Biochemist: The target is a polyketide cyclase/dehydrase from Sordariomycetes.

Target sequence: MSPILSVSTKIEIAASPAIVRSVFLDFARYPQWQPGWNIQPVDANKQPLDLKSGDGLKVNMNGSAHNPVVVENSPASFQWEGSLFGLAKGVHQFHFTPSETTLGNTTFTQGEDFRGLLITLSSPWWNSRKFDLSPWDKFNADLKNEAEKASKQSSEAEH

Starting minibinder: NDDDDAAGDDGGLSLSQLEAMLKDENTPIGKVFSILVKAMKKYKVTDVTPVVNLMSFLFPMTKKQKALVKEMMQEELKKPDQ

Predicted starting complex, target first:
């Protein structure tokens, strides 16, 4: 299914993809570094690492709550799909990509692919405009800070 | 009037102009608003926040314009189904 509208943000993180992913998936610690976001499995017995395609989530992003479904949970990405009455669908994506500029680092991408009737109907308005993605940039910066702390702690614990 | 830029610059609309567009189902934003209100009534959803957030993302608007959309949506939801 091809999206009609795709938006994304990126940030370079001085931590391995595995560390960035582990910090991202530690949803219970979000109050420590990103209190505006809450992500929980619908099944309280399910660990975030064990989430699979089809599993439900409860997501609140700065007061915007919805119950999307996991689409992917892999070393490369974590993704969920939300739907608004079947009239608009969005696949929200987090990518933990090895950095092409700095060996051992991560290029972290947060984005969303939109489709559906409401996206098509609104295209005369968004087609010529820039989107305000600053809330995602804020999340990315906070994740960077937390993951880089974790990377330093991991390196120190090894020796 | 020198309104030659691309249609769809909601950031330049007065609150009165936006209100009129929201009531006019022949405008893109009015059509989307009407469809969303009908869907919320059909599925008995009363939390307007995620719906208004999507609208403000697709139709870029100021904080005041977003608040107007939220108020109008809440008022529409109080009306009985017809």
């Amino acid at each position: 299914m091809s999206p009609i509208l795709s938006v994304s943000t990126k940030i370079e993180i001085a931590a391995s993809p595995a560390i960035v992913r582990s910090v991202f998936l530690d949803f219970a610690r979000y109050p420590q570094w990103q209190p505006g976001w809450n992500i929980q499995p619908v099944d309280a017995n399910k660990q975030p690492l064990d989430l699979k395609s089809g599993d439900g989530l409860k997501v609140n992003m700065n007061g915007s709550a919805h119950n999307p479904v996991v689409v992917e949970n892999s070393p490369a990405s974590f993704q969920w799909e939300g739907s608004l009455f079947g009239l608009a669908k969005g696949v929200h994506q987090f990518h933990f990509t090895p950095s092409e500029t700095t060996l051992g680092n991560t290029t972290f991408t947060q984005g969303e692919d939109f489709r559906g009737l409401l996206i098509t109907l609104s295209s005369p308005w968004w087609n010529s405009r820039k989107f305000d993605l600053s809330p995602w940039d804020k999340f990315n910066a906070d994740l960077k800070n937390e993951a880089e702390k974790a990377s330093k702690q991991s390196s120190e614990a090894e020796h | 009037n020198d309104d030659d830029d691309a249609a769809g610059d909601d950031g330049g609309l007065s609150l009165s102009q936006l209100e009129a567009m929201l009531k006019d189902e022949n405008t893109p934003i009015g059509k989307v608003f009407s469809i969303l209100v009908k869907a919320m009534k059909k599925y008995k959803v009363t939390d307007v926040t995620p719906v208004v957030n999507l609208m403000s993302f697709l139709f870029p608007m100021t904080k005041k314009q977003k608040a107007l959309v939220k108020e109008m949506m809440q008022e529409e939801l109080k009306k009985p189904d017809q």

Structural biologist: All the structures and binding changes here are computed predictions, not observations.

Biochemist: Does I35→P in the binder sacrifice binding strength?

Structural biologist: Yes, predicted strength falls. Isoleucine in helix 2 rests against target L87 and L118; proline holds neither, and binder L36, A39 and Y43 lose target F85. Proline probably distorts the helix. The starting design remains the parent.

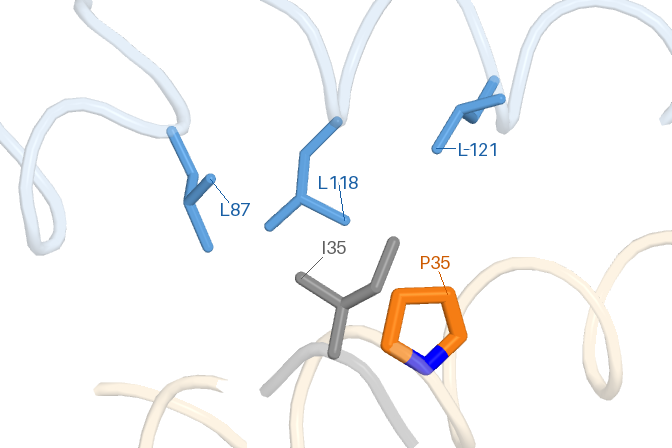
I35→P near target L87, L118 and L121, with the old side chain gray, the new orange and target residues blue. Only one of the repeated predictions is pictured each time, with dashes for its possible hydrogen bonds; the text counts only contacts that most of the models share.

Biochemist: Does D9→F make the association less stable?

Structural biologist: No, modelled stability is about the same. Unlike aspartate, phenylalanine in this loop reaches target W125, but binder L58 loses target W126, perhaps cancelling the gain. The edit isn't kept.

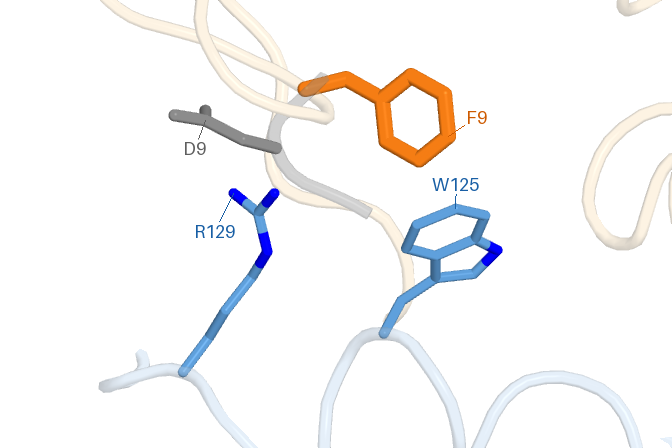
D9→F near target W125 and R129, with the old binder overlaid on the new pose.

Biochemist: Should I expect F57→L to leave binding intact?

Structural biologist: Expect it to be far worse, so the parent stays. F57 in helix 3 nestles among target V7, F114, F131 and L133. Leucine may be too small for that hydrophobic patch, though this variant has no reliable pose to inspect.

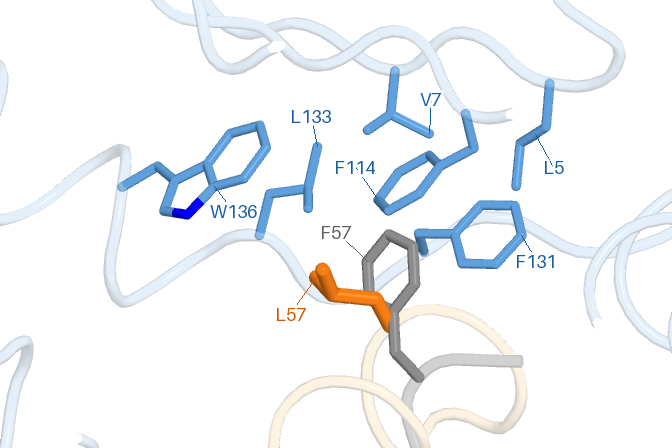
F57→L with target L5, V7, F114, F131, L133 and W136.

Biochemist: Explain what N53→E, F57→W and L58→M do together.

Structural biologist: They impair predicted binding and are dropped. In helix 3, position 53 loses its hydrogen bond to target S64. Tryptophan trades target V7 and F131 for W136, while methionine trades target W126 for L118. No single edit can take the blame.

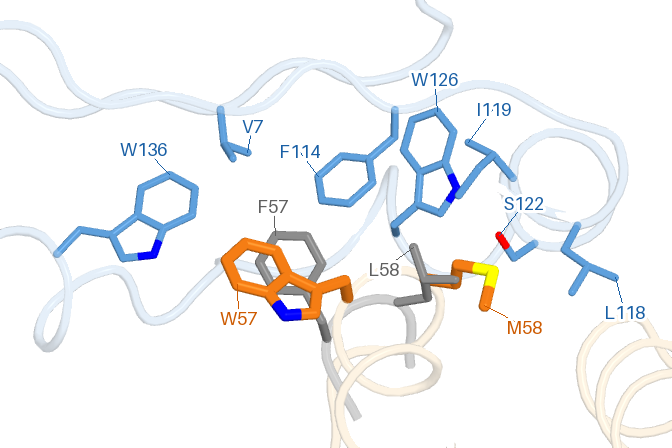
F57→W and L58→M amid target V7, F114, L118, I119, S122, W126 and W136.

Biochemist: Does L36→I push affinity up or down?

Structural biologist: Down, in the model, so leucine stays. From helix 2 it spans target L84, F85 and L118, whereas isoleucine retains only L118. Branching closer to the backbone may limit its reach.

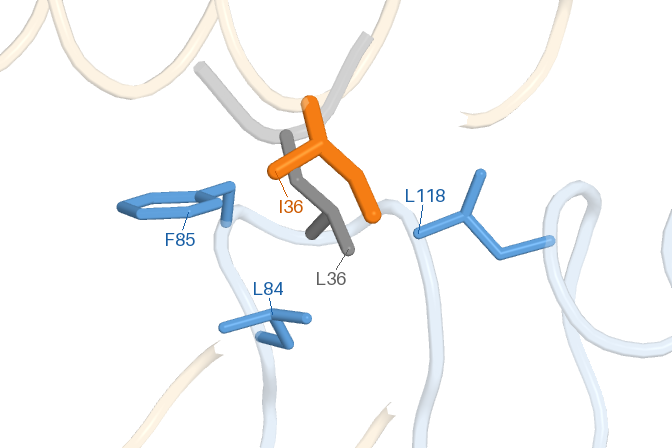
L36→I beside target L84, F85 and L118.

Biochemist: Does combining D9→G, E19→R and I35→L sacrifice strength?

Structural biologist: No, predicted strength improves, and this variant becomes the parent. Loop position 9 and position 19 in helix 1 have no stable target contact before or after. Position 35 keeps target L118 but loses L87, and binder V32 gains target L121. These contacts don't reveal which edit helps.

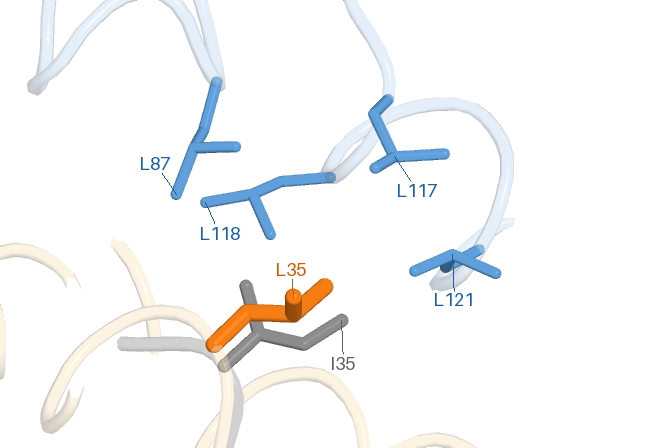
I35→L beside target L87, L117, L118 and L121.

Biochemist: Do A39→D, Y43→R and F57→L together destabilize the association?

Structural biologist: Yes, it is predicted to be far less stable, with no trustworthy pose, so none is kept. In the parent, A39 and Y43 in helix 2 meet target F85, and F57 meets target F114 and F131. Charges may suit the nonpolar F85 poorly, but F57→L was already very damaging alone.

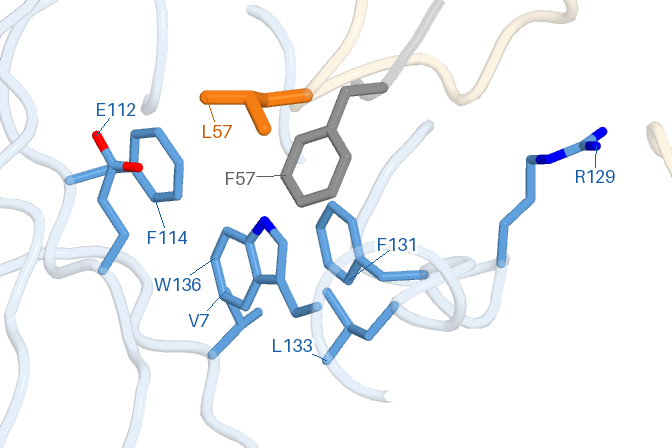
F57→L with target residues including V7, F114, F131 and L133.

Biochemist: Should D10→V leave binding intact, or change it?

Structural biologist: Change it for the better, by prediction, giving a new parent. The loop aspartate has no lasting contact, and valine only grazes target W125. Binder F57 gains target L5 and binder L58 gains target L118, while binder M21 loses W125, so the benefit may be indirect.

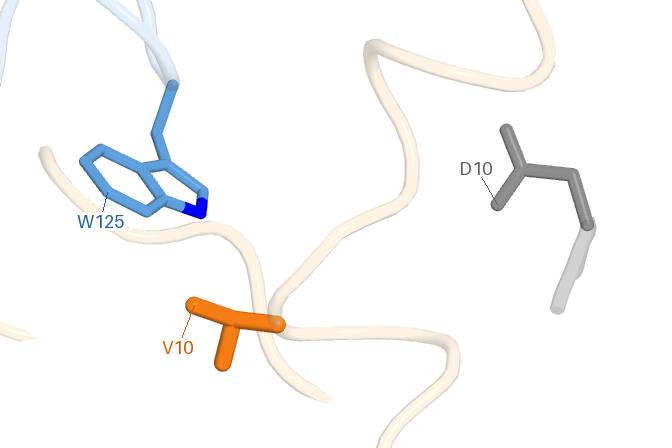
D10→V near target W125, with the old binder overlaid on the new pose.

Biochemist: Explain what V51→S does to binding.

Structural biologist: It enhances modelled binding and is carried forward. Valine in helix 3 leans on target F85, whereas serine just brushes L84 and F85, and binder L35 picks up target L118. A smaller side chain might let neighbouring residues settle more closely.

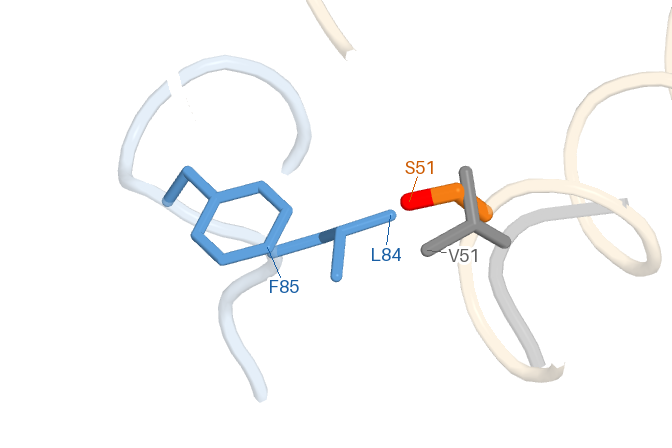
V51→S beside target L84 and F85.

Biochemist: I'd welcome your opinion on which way L35→M moves affinity.

Structural biologist: Down, as computed, so the parent keeps leucine. Methionine adds target L87 and L121 to leucine's L117 and L118. However, binder V32, F57 and L58 lose target L121, L5 and L118, respectively. The longer chain seems to gain locally at the expense of the wider fit.

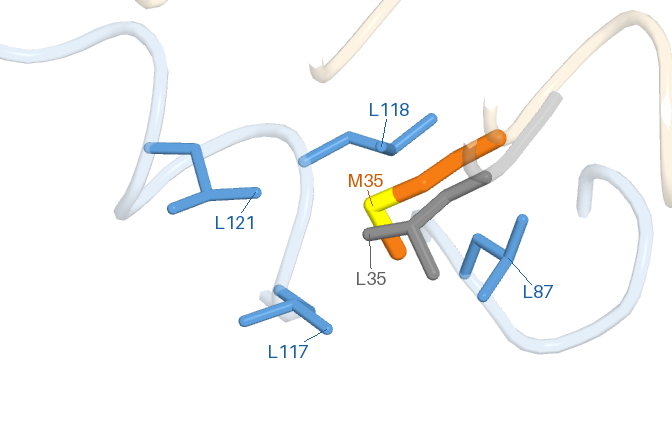
L35→M among target L87, L117, L118 and L121.

Biochemist: Does P60→G sacrifice binding strength?

Structural biologist: No, predicted strength improves, making this the parent. The loop proline lies against target R129. Glycine hardly touches it, but the backbone of binder L58 now hydrogen-bonds to that arginine. Added flexibility plausibly allows this.

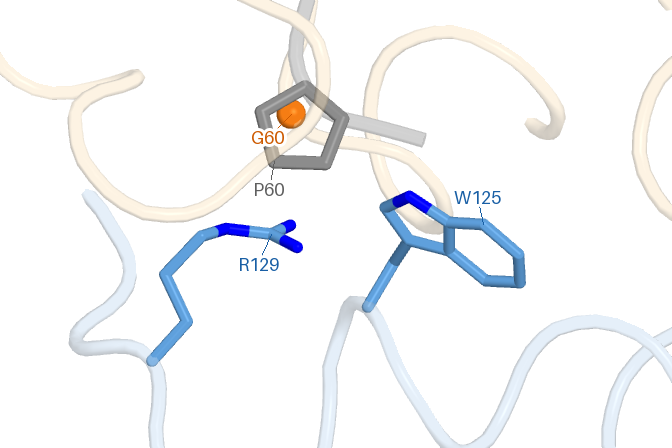
P60→G near target W125 and R129.

Biochemist: Does A7→D make the association less stable?

Structural biologist: No, computed stability is about the same, and alanine stays. Either loop residue only skims target R129, so the opposite charges apparently form no useful pair.

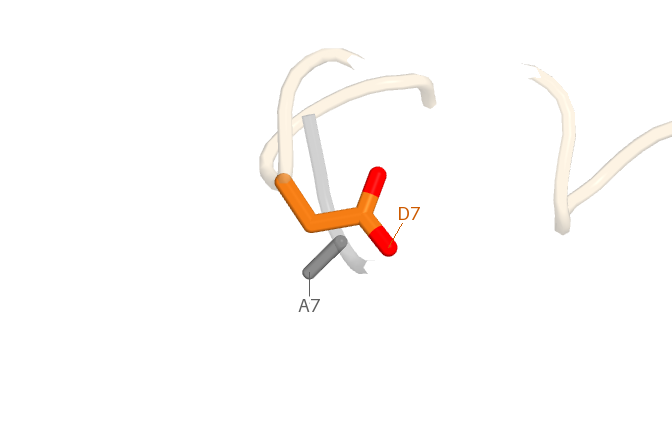
A7→D, with no target residue close enough to draw.

Biochemist: Should I expect S51→Y to change binding?

Structural biologist: Yes, expect a change for the worse, so serine stays. Tyrosine presses against target L84 and F85, which serine only brushes, but binder L36 loses both and binder M40 loses F85. The bulky ring probably displaces them, consistent with this position favoring something small.

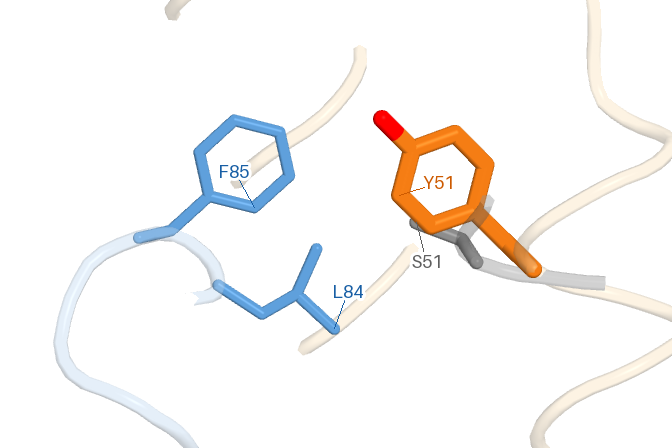
S51→Y beside target L84 and F85.

Biochemist: What does V10→I do to binding?

Structural biologist: It leaves predicted binding essentially unchanged, and isn't kept. In the current parent, the loop valine sits against target W125, and the chemically similar isoleucine does likewise. Binder N53 loses its hydrogen bond to target S64 without evident cost.

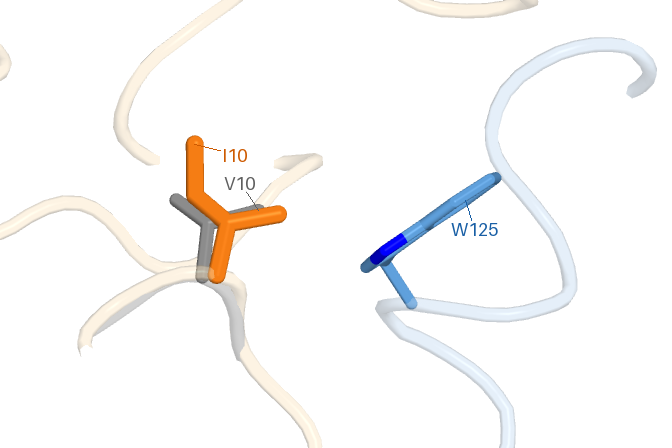
V10→I beside target W125.

Biochemist: Would V32→F push affinity up or down?

Structural biologist: Down, the model says, so valine stays. From helix 2, phenylalanine keeps target L118 and L121 and adds S122, while binder P28 and K31 gain L121. Yet binder L35, F57 and L58 lose target L117, L5 and L118, respectively. The ring may wedge the surfaces apart.

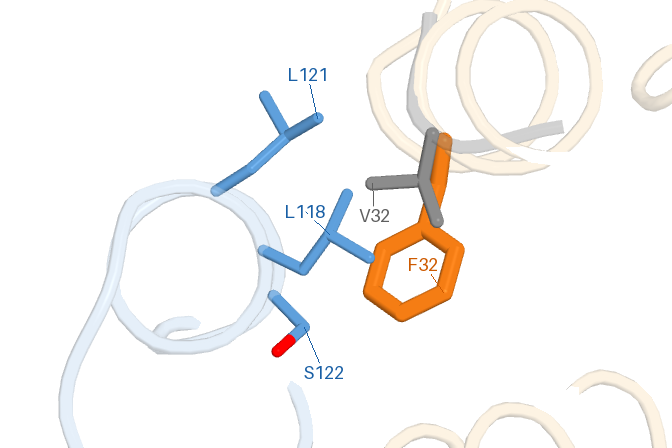
V32→F beside target L118, L121 and S122.

Biochemist: Which design is best overall?

Structural biologist: The one carrying D9→G, D10→V, E19→R, I35→L, V51→S and P60→G. It is predicted to bind far better than the start, with a confidently modelled interface.

Its sequence: NDDDDAAGGVGGLSLSQLRAMLKDENTPIGKVFSLLVKAMKKYKVTDVTPSVNLMSFLFGMTKKQKALVKEMMQEELKKPDQ

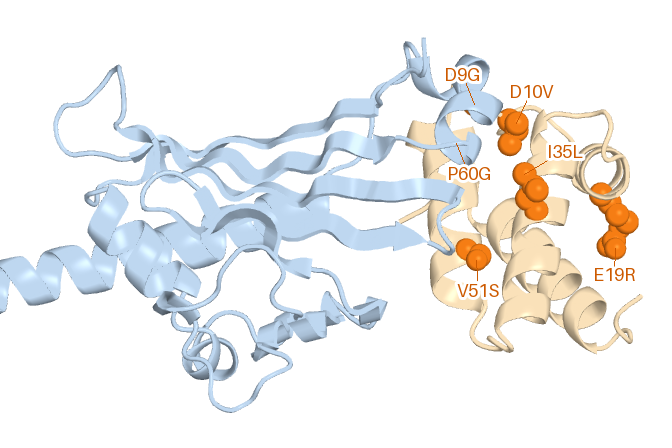
The final complex, with the target pale blue, the binder pale orange and side chains that differ from the start as orange spheres.

Biochemist: What does this target want from a binder?

Structural biologist: The predictions favor a closely fitted, mostly hydrophobic face. In helix 2, that means moderately sized aliphatic residues, V32, L35 and L36, around target L118, with binder L36, A39, M40 and Y43 enclosing target F85. In helix 3, it means phenylalanine at 57 against target L5, V7, F114 and F131, and binder L58 and F59 against the target's helical surface around S122.

Around that core, they favor valine or isoleucine at binder position 10 beside target W125, a small serine at 51, and glycine at 60, which may help the nearby backbone bond to target R129.

They disfavor proline or methionine at 35, isoleucine at 36, aromatic rings at 32 or 51, possibly charges beside target F85, and especially leucine at 57. Extra local contact is a poor bargain when it loosens the fit elsewhere.